Student: The target is tRNA 2-thiouridine synthesizing protein E from Paucidesulfovibrio.

Target sequence: MATVEFNGKSFEVDEDGFLQSFDGWNPDWVEYVKEQEGIAEITDDHQKVIEFLQDYYKKNGIAPMVRILSKVTGFKLKQIYELFPSGPGKGACKMAGLPKPTGCV

Starting nanobody, numbered sequentially along the chain: QVQLQESGGGLVQSGGSLRLSCAASRNISSLNSVGWYRQAPGNQRELVASIMSLGWEFYVDSVKGRFTISRDIAENTVYLQMNSLNPEDTAVYYCKGRLYSGLTIEDYWGKGTQVTVSS

In silico complex, binder last:
């Protein structure tokens, strides 16, 4: 169990840097992960992915499979990597505040 | 389905302020997000700010610290407070609502409101 400090906020994270609980998410977490990923600016496409991931997680209690993420957002895996350099799991699901996923590789 | 209507645009001098309104035909809090987009002549439409159901207020870098998005649930209205305006902010501003329903994304757009910032 570790703590990340960013913009005067504290975040509890696991060994891989994911939030321990989705309830710990706030917008400063997005800015933190943006910097870790080296993303220059969050775009509408980034927001679309994050919004869907959070909506899906709230309704289902787990992250969506990549196949589902791609179908709903319209982004193929390559495009997801362009938006989130570490991919759908370590990039997108992490930024969305989901715990380390079993389905969102 | 949701109908969105923008208002509050107009002409303002550089350094001035405007407040845009986006009135919804039904409960605005039922949408997953509501955002403001803008399009200047000859440019592509771009995201300006949005507010998600979880309270994430997102702003593009060019407007951070100057623009504030908010909502009034009783009036089913989302606002964009625009301060310290400059001529580069001149554009048609559009309100967009988004709803996720199962595996479907539904986007609802307003007709837009003109904002003109004179030097």

Tutor: Every structure and change in binding here is computed, and none has been confirmed by measurement.

Student: The binder's Ile105, in CDR3, rests against the target's Lys48 and Val72. Is I105W a favourable change?

Tutor: No, it is predicted to be highly unfavourable. The candidate finds no reliable binding position, so its contacts are unknown. Tryptophan may simply be too bulky here. The starting design remains our template, the best so far.

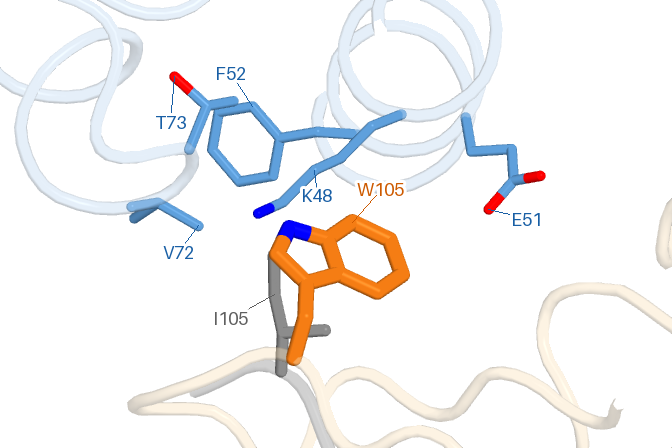
I105W, with the old side chain in gray, the new one in orange and target residues, including Lys48 and Val72, in blue. Only one of the repeated predictions is pictured each time, with dashes for its possible hydrogen bonds; the description keeps to bonds found in a majority of the models.

Student: In CDR2, the binder's Trp56 touches the target's Trp25, Pro27, Val30 and Ile50. Would W56Y be preferred over the template?

Tutor: Yes, it is predicted to bind better. Tyrosine keeps Pro27 and Val30, trades the other two for the target's Ile42, and hydrogen-bonds to its Glu31. The binder's Met52 also settles against the target's Gln47 and Ile50. A slimmer ring with a polar tip seems to suit a greasy patch with an acid at its edge. This candidate becomes the template.

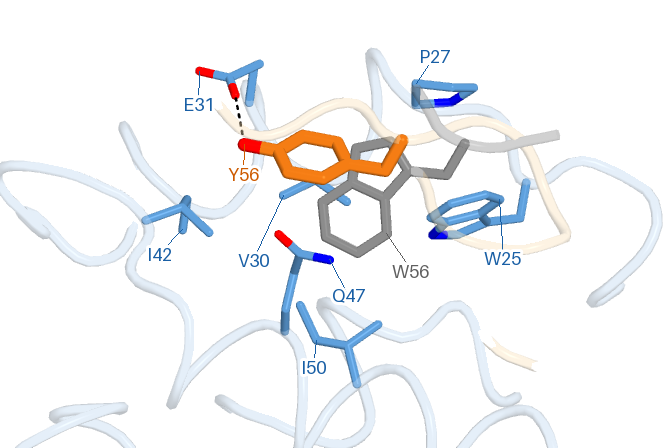
W56Y among the target's Trp25, Pro27, Val30, Glu31, Ile42 and Ile50.

Student: The binder's Leu54, also in CDR2, lies against the target's Phe22 and Trp25. What does L54F do to binding?

Tutor: It weakens predicted binding greatly. Phenylalanine keeps Phe22 but meets the target's Gln54 and Lys58 instead of Trp25. The binder's Met52 and Tyr56 lose contacts they had just gained, so the larger ring may unsettle the loop.

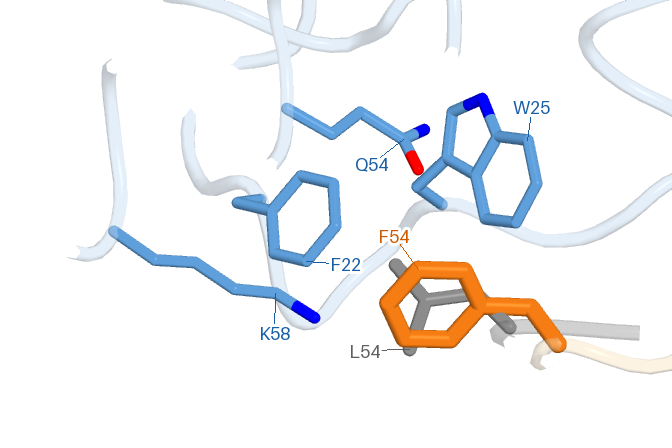
L54F beside the target's Phe22, Trp25, Gln54 and Lys58.

Student: In this template, the binder's Ile105 touches only the target's Val72. How does I105D affect recognition?

Tutor: Recognition is predicted to suffer. Aspartate forms a salt bridge with the target's Lys48 but gives up Val72, and the binder's Tyr100 loses its hydrogen bond to the target's Glu51. Charged groups are costly to pull out of water, and this pairing apparently cannot replace the hydrophobic contact.

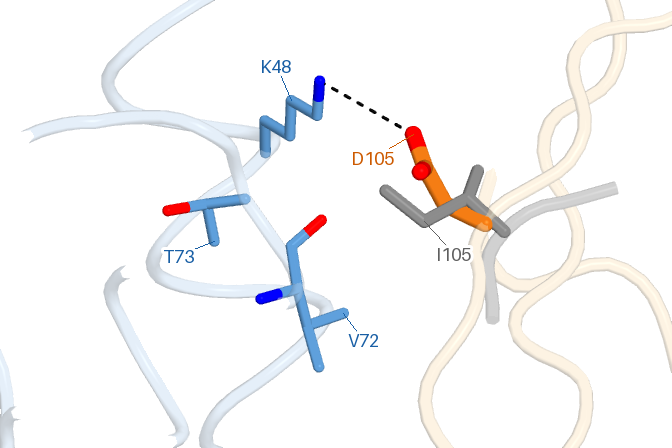
I105D with the target's Lys48, Val72 and Thr73.

Student: The binder's Tyr56 touches the target's Pro27, Val30 and Ile42 and hydrogen-bonds to Glu31. Does Y56M hurt binding?

Tutor: Yes, it hurts in the prediction. Methionine retains only Val30, and the binder's Met52 loses the target's Ile50. Being hydrophobic seems insufficient without the ring's broad face and its hydroxyl.

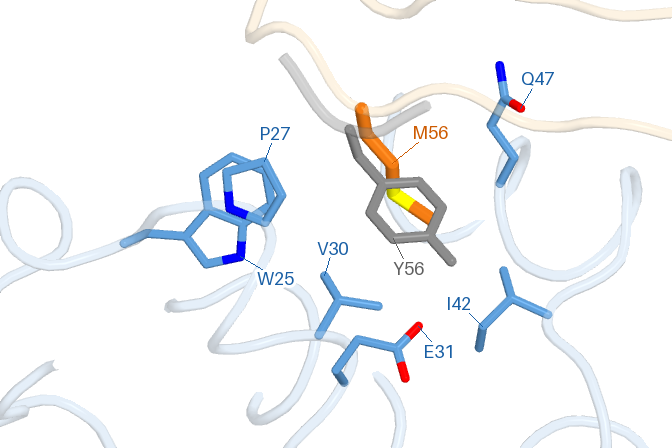
Y56M near the target's Pro27, Val30, Glu31 and Ile42.

Student: State how Y56R, replacing that same ring and its bond to the target's Glu31, alters the interaction.

Tutor: The predicted interaction is greatly diminished, and no dependable arrangement of the complex emerges. Arginine could in principle pair with Glu31, but a flexible, charged chain is probably a poor cover for the nonpolar surface beside it.

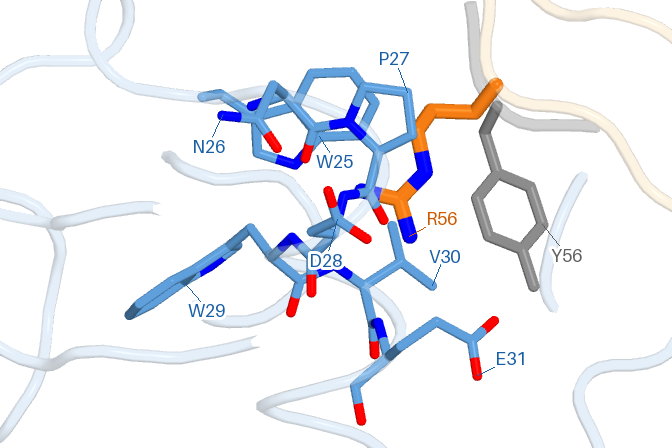
Y56R laid onto the earlier design's pose, near the target's Trp25, Pro27, Val30 and Glu31.

Student: The binder's Leu103, in CDR3, contacts the target's Tyr56 and Val72. Is L103Y favourable?

Tutor: No, it is computed to be unfavourable. The new ring keeps Val72 and reaches the target's Ile68, but leaves the target's Tyr56. The binder's Tyr100 also loses its backbone hydrogen bond to the target's Lys59, suggesting that the extra bulk nudges CDR3.

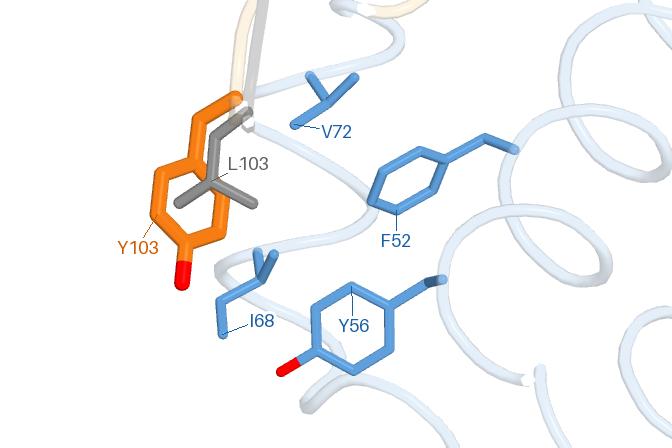
L103Y among the target's Phe52, Tyr56, Ile68 and Val72.

Student: The binder's Tyr100, in CDR3, touches the target's Glu51, Phe52, Asp55 and Val72. It hydrogen-bonds to Glu51 and the Lys48 backbone, and through its own backbone to Lys59. Would Y100M be preferred?

Tutor: No, neither is predicted to bind better, so the template stays. Methionine still lies against Glu51, Phe52 and Asp55, but loses Val72 and all those hydrogen bonds. Packing may matter more here than the hydroxyl, although new bonds from the binder's Tyr37 and Lys96 to the target's Asp44 could be compensating.

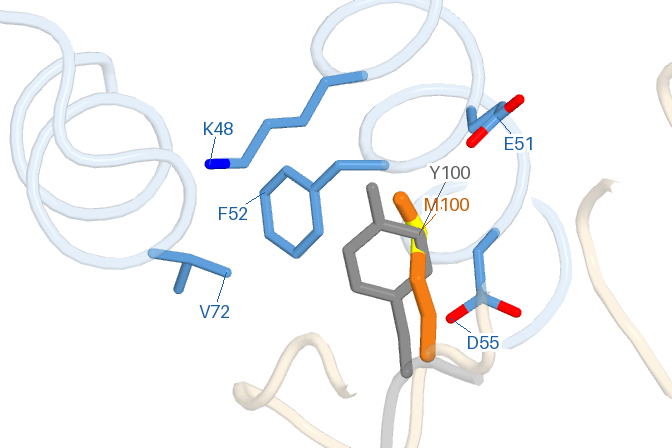
Y100M with the target's Lys48, Glu51, Phe52, Asp55 and Val72.

Student: Back to the binder's Tyr56, which spans the target's Pro27, Val30, Glu31 and Ile42. What does Y56P do?

Tutor: It sharply weakens modelled binding. Proline touches only the target's Trp25 and Pro27, while the binder's Met52 loses the target's Gln47 and Ile50. Proline cannot reach across the patch, and its constrained backbone may distort CDR2.

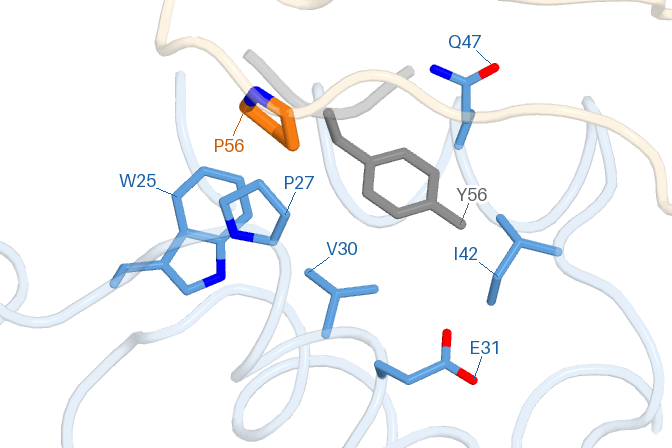
Y56P beside the target's Trp25, Pro27, Val30 and Glu31.

Student: The binder's Ser50, in CDR2, hydrogen-bonds to the target's Gln47. What is the effect of S50D on recognition?

Tutor: Predicted recognition suffers badly, and the binder has no trustworthy placement. One plausible reason is that a larger, negative side chain lands in a confined spot near the target's acidic Glu51.

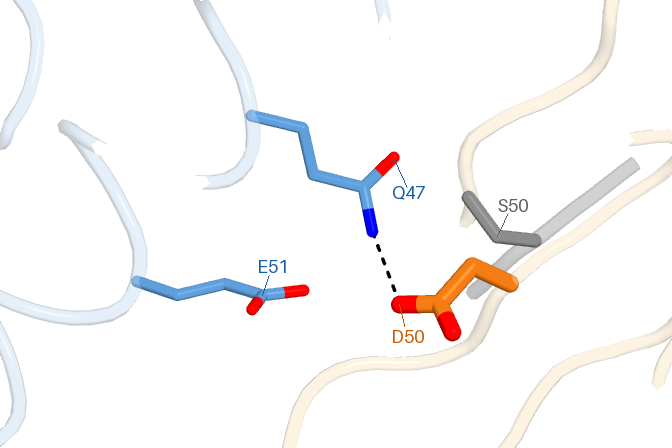
S50D with the target's Gln47 and Glu51.

Student: The binder's Tyr100 lies against the target's Phe52 and Val72, along with the acids Glu51 and Asp55. Does Y100K hurt?

Tutor: Yes, it is expected to hurt severely, and the complex cannot be modelled with confidence. Since uncharged methionine is tolerated, the likely problem is placing a charge against Phe52 and Val72, despite the acids nearby.

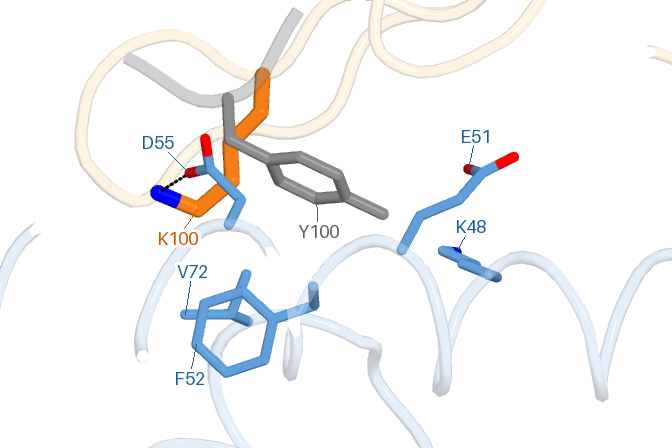
Y100K among the target's Glu51, Phe52, Asp55 and Val72.

Student: State how Y56H alters the interaction, given that the binder's tyrosine touches the target's Pro27, Val30, Glu31 and Ile42.

Tutor: The computed interaction is greatly diminished. Histidine contacts the target's Trp25, Pro27 and Val30, but misses Ile42 and makes no bond to Glu31. A ring alone is apparently not enough, and this one is shorter and more polar. Of the residues tried here, only tyrosine makes both of those contacts.

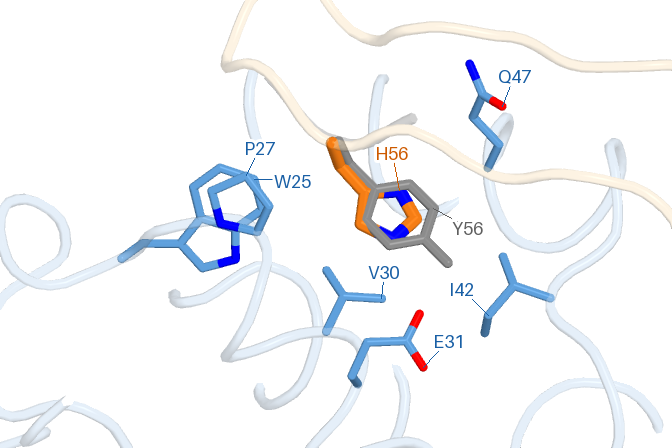
Y56H near the target's Trp25, Pro27, Val30, Glu31 and Ile42.

Student: The binder's Gly55, in CDR2, just grazes the target's Pro27. Is G55T favourable?

Tutor: No, the prediction is unfavourable. Threonine makes no lasting contact, the binder shifts on the target, and its Leu54 loses the target's Phe22 and Trp25. Glycine may allow a backbone turn that a branched residue resists.

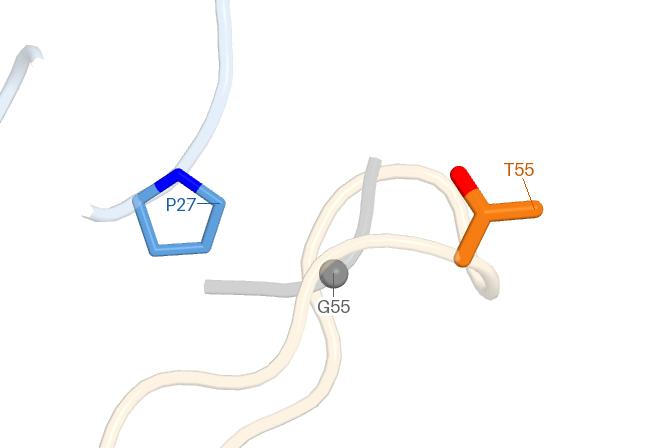
G55T beside the target's Pro27.

Student: The binder's Phe58, in CDR2, sits against the target's loop residues Ile42 and Thr43. Would F58N be preferred?

Tutor: Yes, it is predicted to bind better. Asparagine still touches Ile42 and adds hydrogen bonds to that residue's backbone and to the target's Gln47. The binder's Tyr37 and Arg98 also gain bonds to the target's Asp44. A small amide probably satisfies polar groups that a phenyl ring can only cover. The template now carries W56Y+F58N.

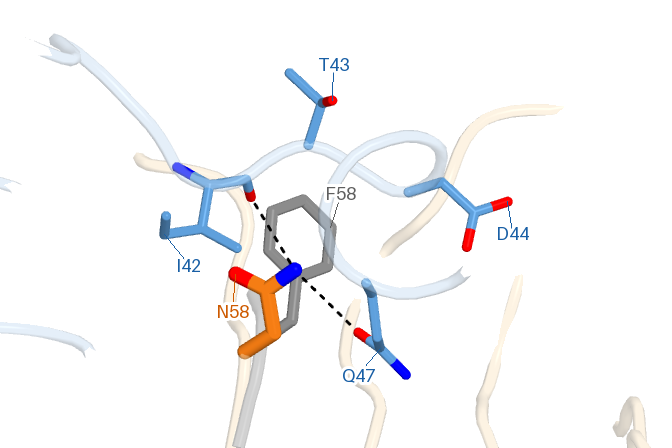
F58N with the target's Ile42, Thr43, Asp44 and Gln47.

Student: In CDR1, the binder's Asn32 hydrogen-bonds to the target's Asp55. What does N32H do to binding?

Tutor: It weakens predicted binding. Histidine keeps that bond and adds packing against Asp55, so the local contacts do not explain the result. Elsewhere, the binder's Asn58 loses its bond to the target's Gln47, and its Tyr100 the one to the target's Lys59, which may contribute.

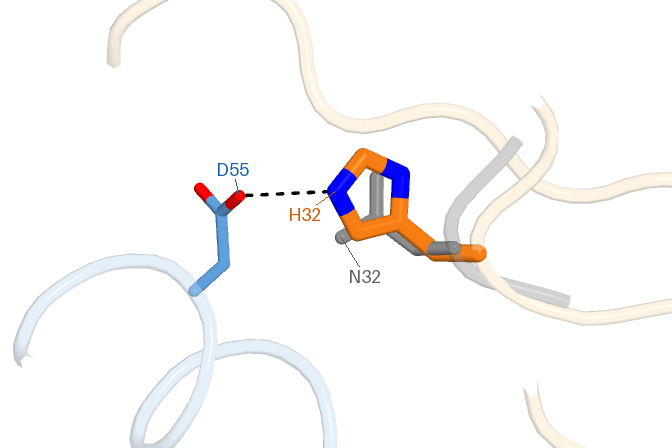
N32H beside the target's Asp55.

Student: The binder's Leu54 still touches the target's Phe22 and Trp25. How does L54F affect recognition on this newer template?

Tutor: Again, predicted recognition suffers badly. This time phenylalanine keeps both partners and adds the target's Gln54 and Lys58, so lost contacts cannot explain it. The ring may fit poorly in a space suited to leucine. Touching more residues need not mean fitting better.

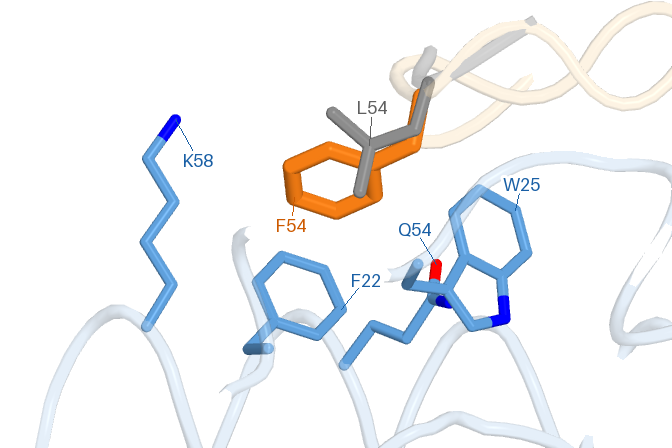
L54F on the newer template, with the target's Phe22, Trp25, Gln54 and Lys58.

Student: The binder's Ile105 now contacts both the target's Lys48 and Val72. Does I105V hurt?

Tutor: No, predicted binding is essentially unchanged, and the template keeps isoleucine. Valine only brushes the two residues. Given the tryptophan and aspartate results, this position seems to need a modest nonpolar side chain more than tight contact.

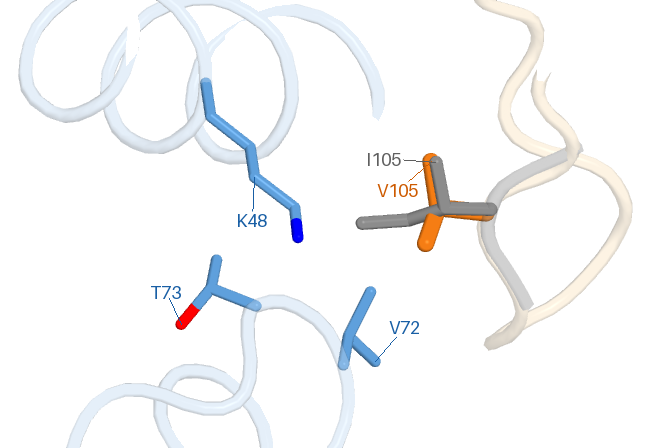
I105V with the target's Lys48, Val72 and Thr73.

Student: The binder's Tyr100 now touches the target's Glu51, Phe52 and Val72, with hydrogen bonds to Glu51, the Lys48 backbone and Lys59. State how Y100F alters the interaction.

Tutor: The predicted interaction is enhanced. Phenylalanine gives up both side-chain hydrogen bonds but keeps the packing and the backbone bond to Lys59. It adds contact with the target's Asp55, and the binder's Leu103 reaches the target's Phe52. As methionine suggested, this site seems chiefly to reward nonpolar packing, and the hydroxyl's bonds may not repay its removal from water. Y100F joins the template.

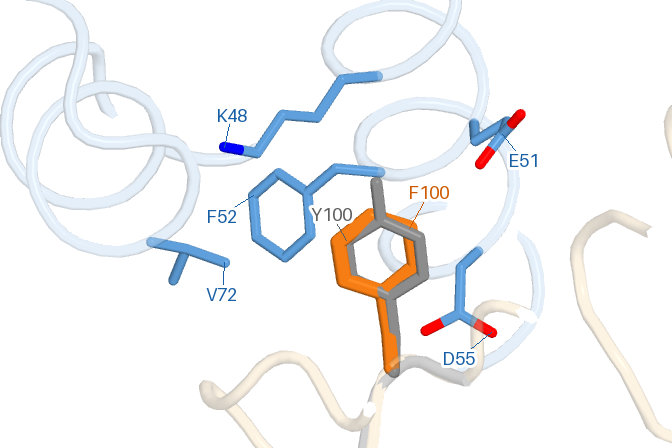
Y100F among the target's Lys48, Glu51, Phe52, Asp55 and Val72.

Student: The binder's Ser33, in CDR1, hydrogen-bonds to the target's Glu51. Is S33K favourable?

Tutor: No, it is predicted to be unfavourable. Lysine forms salt bridges with the target's Asp44 and Glu51, but the binder's Tyr37, Tyr56 and Asn58 each lose some packing. The binder's Arg98 already pairs with both acids, so another long, positive chain may mostly add crowding.

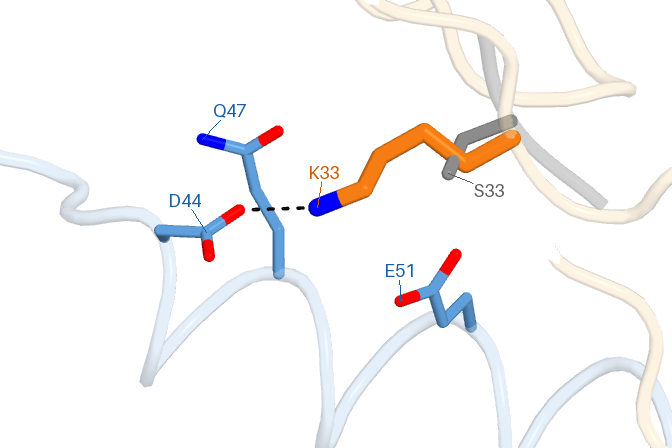
S33K with the target's Asp44, Gln47 and Glu51.

Student: Which design is best overall?

Tutor: The one carrying W56Y+F58N+Y100F. It is predicted to bind far better than the start, with a confidently modelled interface.

Final sequence: QVQLQESGGGLVQSGGSLRLSCAASRNISSLNSVGWYRQAPGNQRELVASIMSLGYENYVDSVKGRFTISRDIAENTVYLQMNSLNPEDTAVYYCKGRLFSGLTIEDYWGKGTQVTVSS

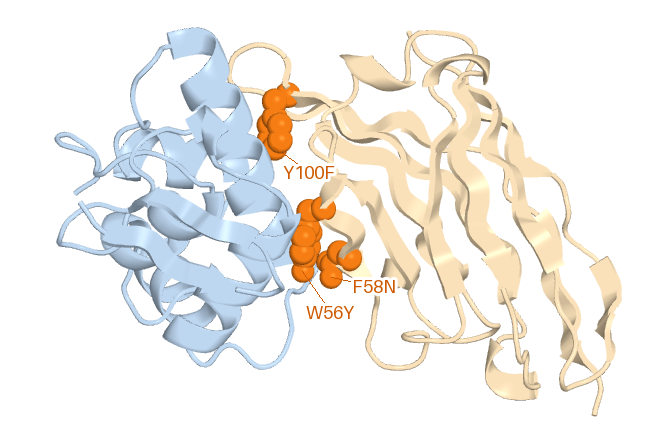
The whole final complex, with the target in pale blue, the binder in pale orange and the side chains changed by W56Y+F58N+Y100F as orange spheres.

Student: What does this target want from a binder?

Tutor: The predictions favour two well-fitted hydrophobic contacts with polar bonds between them. In CDR2, the binder's Tyr56 covers the target's Pro27, Val30 and Ile42 while bonding to Glu31, and the binder's Leu54 meets the target's Phe22 and Trp25, with glycine best kept at 55. In CDR3, they favour phenylalanine at 100, leucine at 103 and isoleucine or valine at 105, around the target's Phe52 and Val72.

Between these, they favour small, neutral hydrogen-bonding residues on the binder: Asn58 and Ser50 for the target's Gln47, Ser33 for its Glu51 and Asn32 for its Asp55. The binder's Arg98 already supplies a positive partner for the target's Asp44 and Glu51.

They disfavour larger rings at binder positions 54, 103 and 105, and new charges at 33, 50, 56, 100 and 105, even where an opposite charge lies close by. On this surface, a side chain that fits the space is expected to do better than one that merely adds contacts.